Client: The target is a DUF2187 domain-containing protein, with this sequence: MENEQLFEVGETYEFHSDLFESPVKGKIEKIYENSVMIRVTKCATDETETADNLQWQLIVRKSNALIENN

The starting minibinder is: SIEEIIEAFAEKFKNSDDAREALKEMLKKLLKEGVTSTSQLQNYLEDFLVTLHEKNPKLIRQIVELLDIINNPEKFEKMIKEVAGQ

Structure prediction before any mutation:
Amino acid sequence: MENEQLFEVGETYEFHSDLFESPVKGKIEKIYENSVMIRVTKCATDETETADNLQWQLIVRKSNALIENN
Amino acid sequence: SIEEIIEAFAEKFKNSDDAREALKEMLKKLLKEGVTSTSQLQNYLEDFLVTLHEKNPKLIRQIVELLDIINNPEKFEKMIKEVAGQ
């Protein structure tokens, strides 16, 4: 059900990821059936080393998107 | 064939013990459940790859490559043929 949200390449969304303690914002680069690949554009300041080790790329499940109130 | 797909994945991850163990577990599950549909297989493979990324973030380039392939039928078939090039 959460996988019904439409994602668009080039748009930025917020996600929870097990690799970070805080949510990250990422620009969609690729869309798969149940997941997306993002380029992390913002993360918690104390987690930038984690992001740097990932080369600012992350695969997240669509169900982990933090949908802003609409 | 499922066996050819598994061989392709095994080749991509031959240098990671965690990936090989996860692949073996996925194989057992696929065989036990009798998966024959491409869409069911793609869902299992995607879940495996995302889980592998969560446990082994350094494999992200290999995982993205395979995610791209399994979500593109032409690339998927090409990869299977290359592994089966016997």

Consultant: Every structure and binding outcome here is predicted, not measured.

Client: What does the binder mutation Gln40Glu do?

Consultant: Gln40 sits in helix 3 and has no consistent contact with the target. The mutant is expected to be a stronger binder, and it becomes the current lead. Glu40 makes no lasting contact either, so the contacts don't explain the gain. The added negative charge might act on the helix or through longer-range electrostatics.

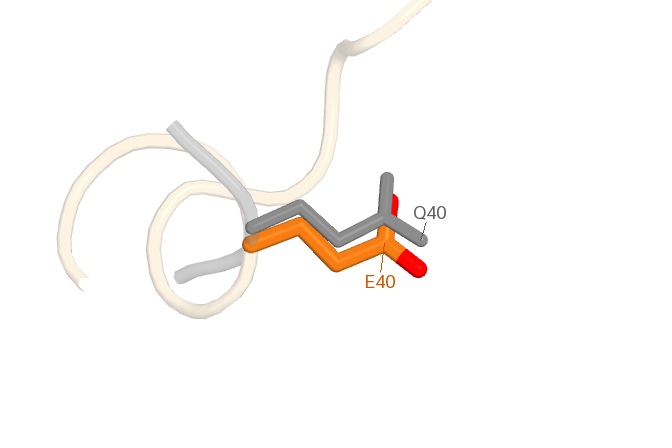
Gln40Glu, with the old side chain in gray and the new in orange; target residues, blue in close-ups, are too distant to appear here. Each close-up shows one of several predicted models, with close polar atoms joined by dashes; the discussion ignores those that don't recur across predictions.

Client: With Glu40 in place, what about Ile60Leu?

Consultant: Ile60, in helix 4, rests against the target's Gln57, Leu58 and Ile59. By the score, the mutant is about level with the current lead, so isoleucine stays. Leucine touches the same residues, which suggests that this patch accepts either shape of a medium-sized hydrophobic side chain.

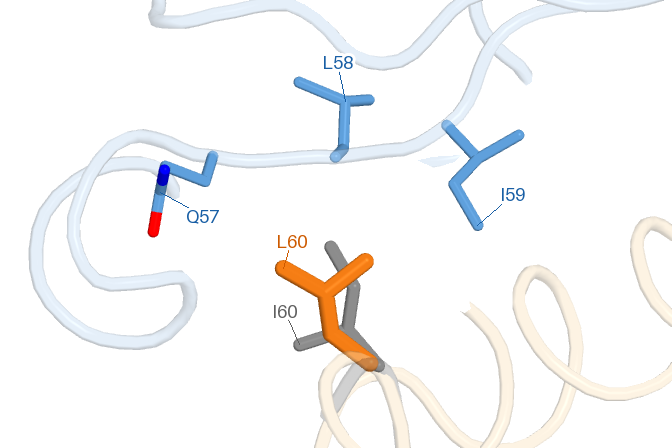
Ile60Leu beside target Gln57, Leu58 and Ile59.

Client: How does Asn43Asp fare?

Consultant: Asn43, in helix 3, hydrogen-bonds to Asn34 in a target loop. Predicted binding is essentially unchanged, and the mutation is not kept. Aspartate has nearly the same shape and retains the hydrogen bond, so its charge seems to bring little benefit or cost.

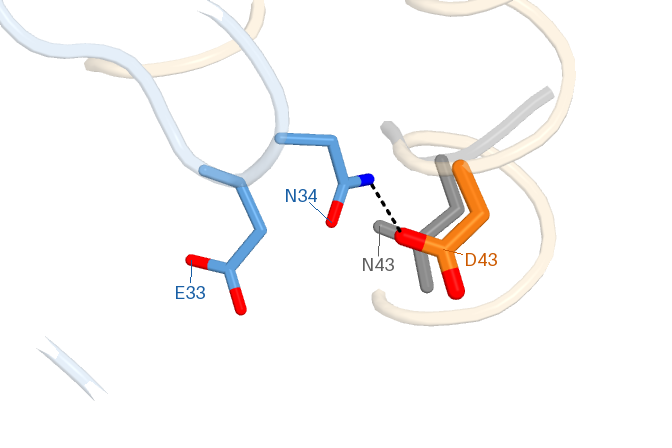
Asn43Asp with target Glu33 and Asn34.

Client: And Asn43Ser?

Consultant: This replaces the same partner of target Asn34 with a shorter polar residue. Again the result is comparable to the current lead, which keeps Asn43. Serine only grazes Asn34, so the hydrogen bond from this position probably contributes little.

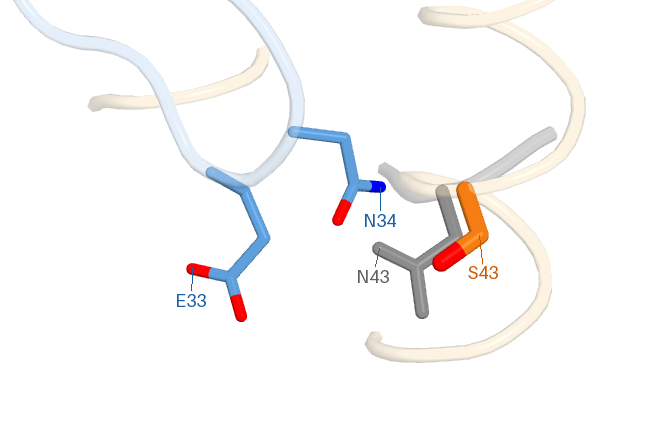
Asn43Ser near target Glu33 and Asn34.

Client: What happens with Glu46Thr?

Consultant: From helix 3, Glu46 lies against target Glu33 and Asn34. It hydrogen-bonds to the backbone of both, and to the backbone and side chain of target Ser35. The mutant is far inferior by the score and is set aside. Thr46 touches target Tyr32 but makes none of those bonds. Elsewhere, binder Val50 gains contact with target Ile59, while binder Ile60 loses it, and the hydrogen bonds from binder Asn43 to Asn34 and from binder His53 to the Ile59 backbone disappear. Short, neutral threonine probably cannot replace a carboxylate that anchors the binder to this loop.

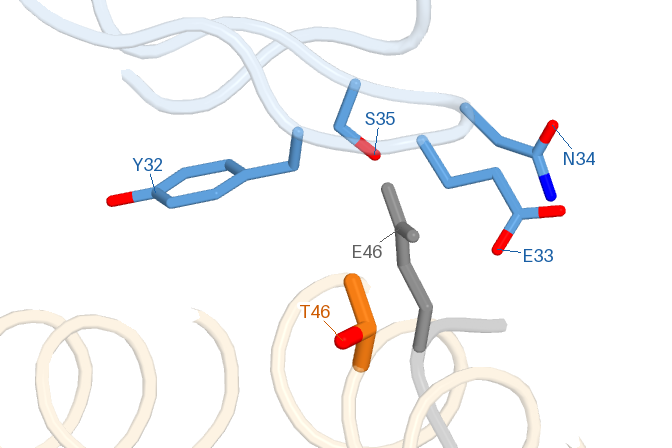
Glu46Thr with target Tyr32, Glu33, Asn34 and Ser35.

Client: How about Val64Trp?

Consultant: Val64, in helix 4, nestles against Lys30, Met37 and Ile59 on the target's strands. This mutant is expected to be a weaker binder, so valine remains. Tryptophan still meets Met37 and Ile59 and reaches target Gln57, but loses Lys30. Its large ring system may fit this space less well than a compact side chain.

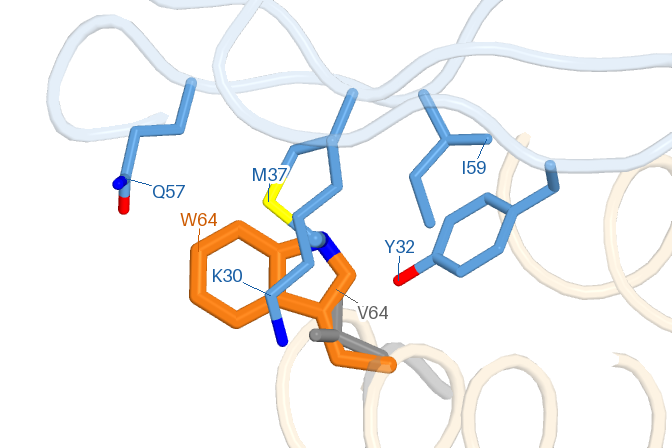
Val64Trp among target Lys30, Tyr32, Met37, Gln57 and Ile59.

Client: What is the prediction for Thr51Lys?

Consultant: Thr51, in helix 3, forms a hydrogen bond with the target's Arg61. The score hardly distinguishes the mutant from the current lead, which stands. Lysine merely brushes that arginine, suggesting that the hydrogen bond is dispensable.

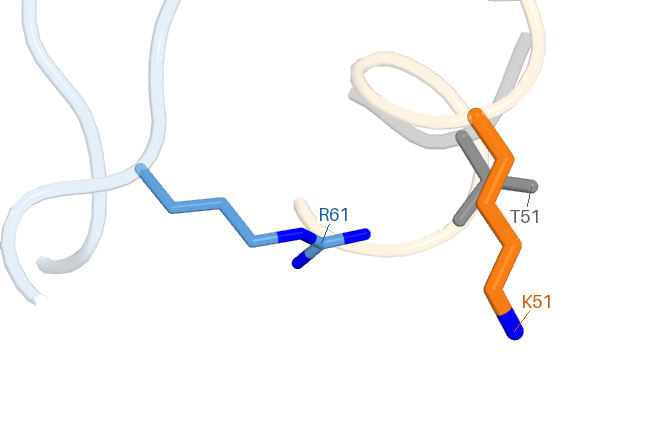
Thr51Lys next to target Arg61.

Client: And Thr51Arg at the same position?

Consultant: Here arginine replaces the threonine bonded to target Arg61. The mutant is expected to bind about as well, and Thr51 is retained. The new side chain puts a positive charge near the target's own, with no evident penalty. Perhaps the binder's nearby Asp47 and Glu54, which form salt bridges with that target arginine, offset the repulsion.

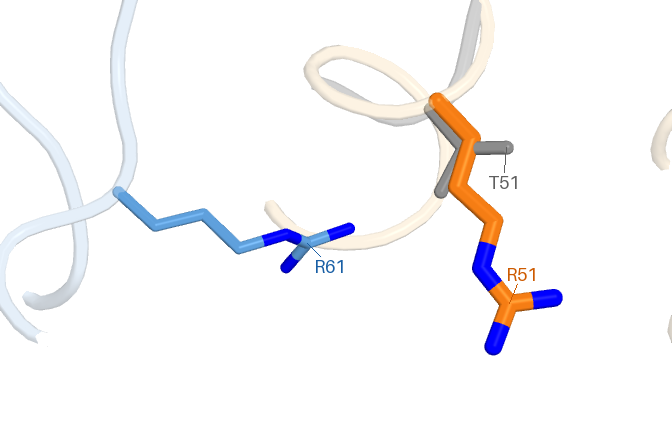
Thr51Arg next to target Arg61.

Client: What does Leu67Arg do?

Consultant: Leu67, in helix 4, makes hydrophobic contact with target Tyr32 and Ile59. A much weaker binder is predicted, and the mutation is dropped. The mutant cannot be placed on the target with confidence, so its contacts are uncertain. A plausible cause is the cost of burying a long, charged side chain against a nonpolar surface.

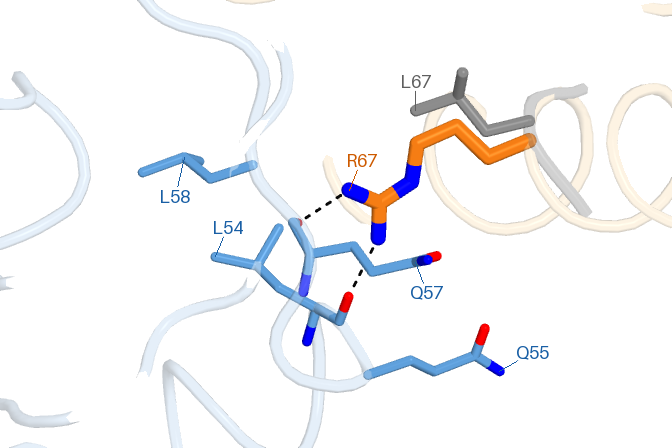
Leu67Arg, with the previous binder overlaid on the mutant's pose and target Leu54, Gln55, Gln57 and Leu58 drawn.

Client: How does Asn71Phe compare?

Consultant: Asn71, in helix 4, touches target Tyr32 and hydrogen-bonds to the backbone of target Glu33. The mutant is superior by the score, so Phe71 joins Glu40 in the current lead. Phenylalanine gives up the hydrogen bond but lies against both Tyr32 and Glu33. Binder Glu46 also gains a hydrogen bond to target Asn34, while binder Leu67 loses touch with target Ile59. The broad aromatic face probably covers this loop well enough to outweigh what is lost.

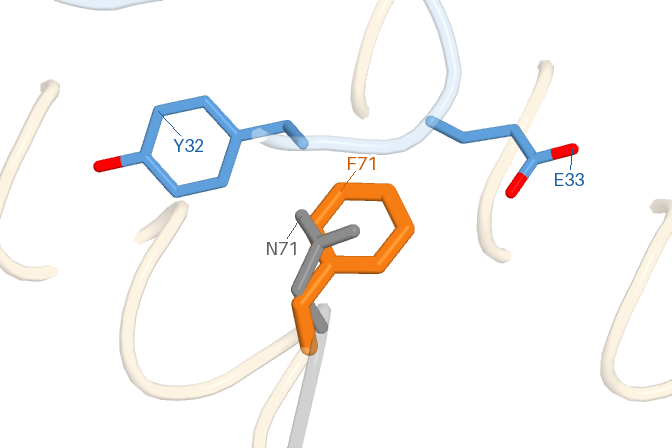
Asn71Phe beside target Tyr32 and Glu33.

Client: What about Arg20Leu?

Consultant: Arg20 belongs to helix 2 and has no regular partner on the target. Expected binding stays much the same, and arginine is kept. Leucine does not engage the target either, consistent with a position that matters little to the interface.

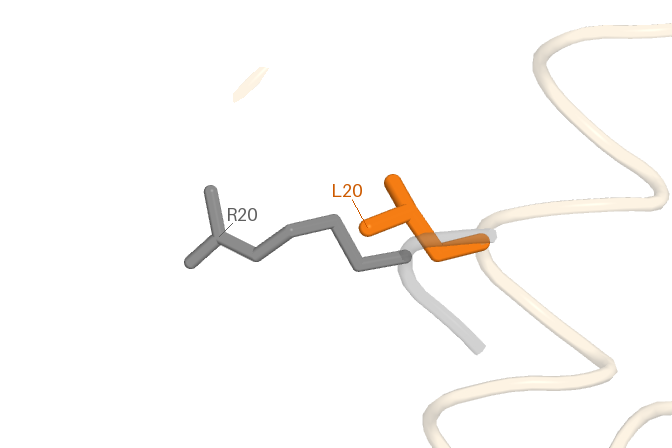
Arg20Leu, with no target residue near enough to draw.

Client: And Val50Glu?

Consultant: In the current lead, Val50 of helix 3 sits against target Ile59 and Arg61. By the score this mutant is greatly inferior, so it goes no further. Glutamate touches both residues and target Val60 as well, but forms no salt bridge with the arginine. Meanwhile, binder Ile60 comes away from target Gln57 and Leu58. A longer, charged side chain is probably poorly accommodated here and disturbs the neighboring packing.

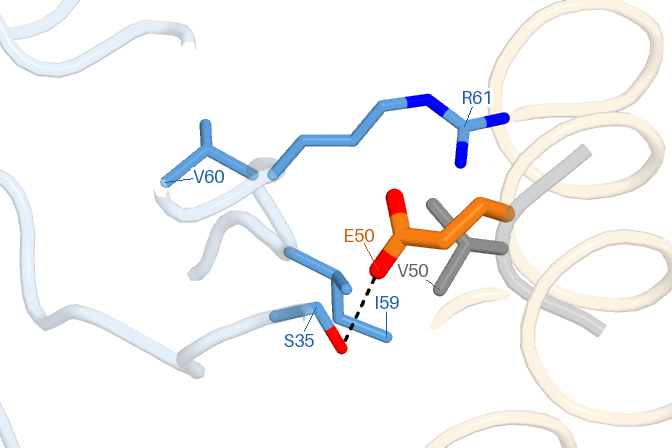
Val50Glu with target Ser35, Ile59, Val60 and Arg61.

Client: What happens with Glu46Asp?

Consultant: Glu46 now rests on target Glu33 and Asn34, and hydrogen-bonds to the backbones and side chains of target Asn34 and Ser35. The mutant is expected to be a far weaker binder, and glutamate stays. Aspartate still touches Asn34 and bonds to Ser35 and the Glu33 and Asn34 backbones. However, it loses the packing against Glu33 and the bonds to the Ser35 backbone and Asn34 side chain. Since the charge is the same, reach is the likely issue: one methylene less changes how the carboxylate meets the loop.

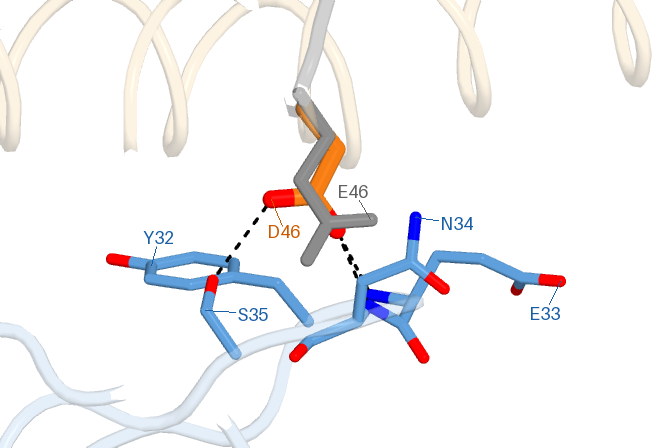
Glu46Asp with target Tyr32, Glu33, Asn34 and Ser35.

Client: How does Leu67Trp fare?

Consultant: Leu67 contacts just Tyr32 of the target in the current lead. The mutant comes out far inferior by the score and is not adopted. Tryptophan packs against Tyr32, hydrogen-bonds to it and reaches target Ile59. Yet binder Val64 loses target Lys30 and Ile59, and binder Ile60 loses target Leu58. The bulky ring may prop helix 4 away from the strands, gaining local contacts at its neighbors' expense.

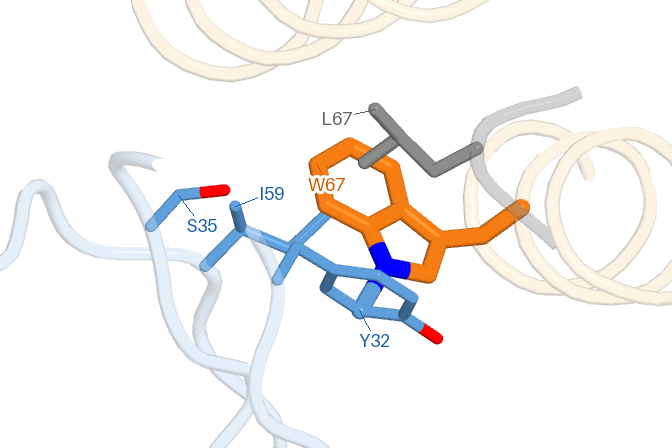
Leu67Trp among target Tyr32, Ser35 and Ile59.

Client: What is predicted for Met79Phe?

Consultant: Met79 lies in helix 5, without any persistent target contact. A stronger binder is expected, and the current lead takes on Phe79. The phenylalanine also stays off the target, so the contacts offer no explanation. It might improve packing within the binder, though that is conjecture.

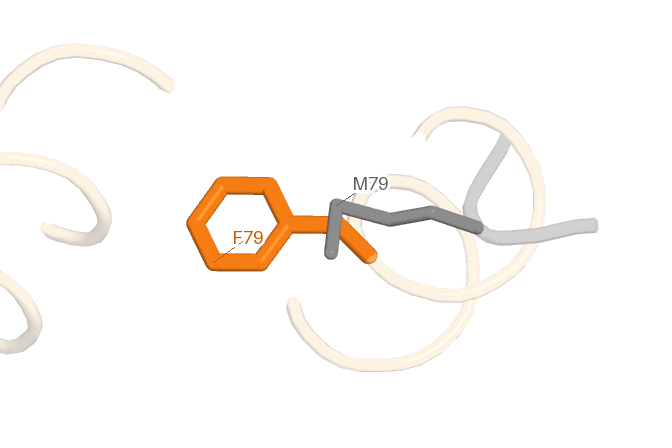
Met79Phe, with no target residue close enough to show.

Client: And Glu46Ala?

Consultant: Glu46 still lies against target Glu33 and Asn34, with its hydrogen bonds to target Asn34 and Ser35. This mutant is predicted to be a much weaker binder, leaving the current lead as it is. Alanine has no stable hold on the target. Binder Val64 gains contact with target Met37, but binder Asp68 stops packing against target Lys30, and the hydrogen bonds from binder Asn43 to target Asn34 and from the binder's own Arg61 to target Gln55 are lost. Together with threonine and aspartate, this suggests that the loop needs both a carboxylate and the length to deliver it.

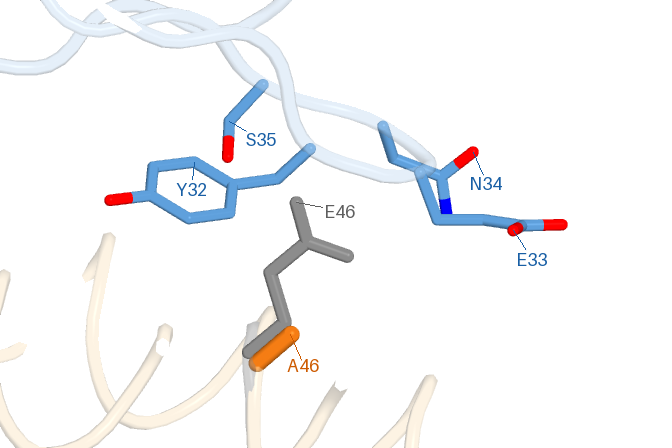
Glu46Ala with target Tyr32, Glu33, Asn34 and Ser35.

Client: Which design ranks highest overall?

Consultant: The one carrying Gln40Glu, Asn71Phe and Met79Phe. It is far superior to the starting design by the score, and its interface is predicted with confidence. Its sequence is: SIEEIIEAFAEKFKNSDDAREALKEMLKKLLKEGVTSTSELQNYLEDFLVTLHEKNPKLIRQIVELLDIIFNPEKFEKFIKEVAGQ

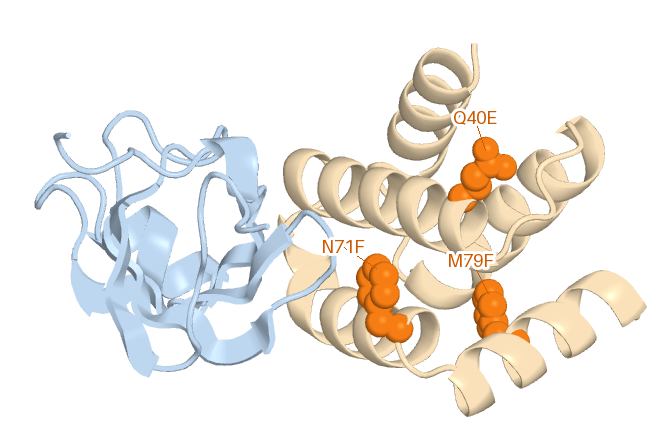
The final complex, with the target in pale blue, the binder in pale orange, and the side chains from Gln40Glu, Asn71Phe and Met79Phe as orange spheres.

Client: So what does this target want from a binder?

Consultant: The predictions favor a precise polar anchor beside closely fitted hydrophobic packing, supplied by helices 3 and 4. The anchor is glutamate at binder position 46, bonded to target Asn34 and Ser35. The packing calls for modest nonpolar side chains on the binder: valine at 50 against target Arg61, isoleucine or leucine at 60 and valine at 64 around target Ile59, and leucine at 67 against target Tyr32. At binder position 71, phenylalanine is preferred to asparagine over target Tyr32 and Glu33.

The modelled interface also has salt bridges from binder Asp47 and Glu54 to target Arg61, and from binder Asp68 to target Lys30, although no mutant tests their importance. Binder positions 43 and 51 tolerate the polar alternatives tried, and Glu40 and Phe79 are favored without steady target contact.

The predictions argue against shortening binder Glu46, putting glutamate at 50 or arginine at 67, and crowding 64 or 67 with tryptophan, even where the larger side chain makes new contacts of its own.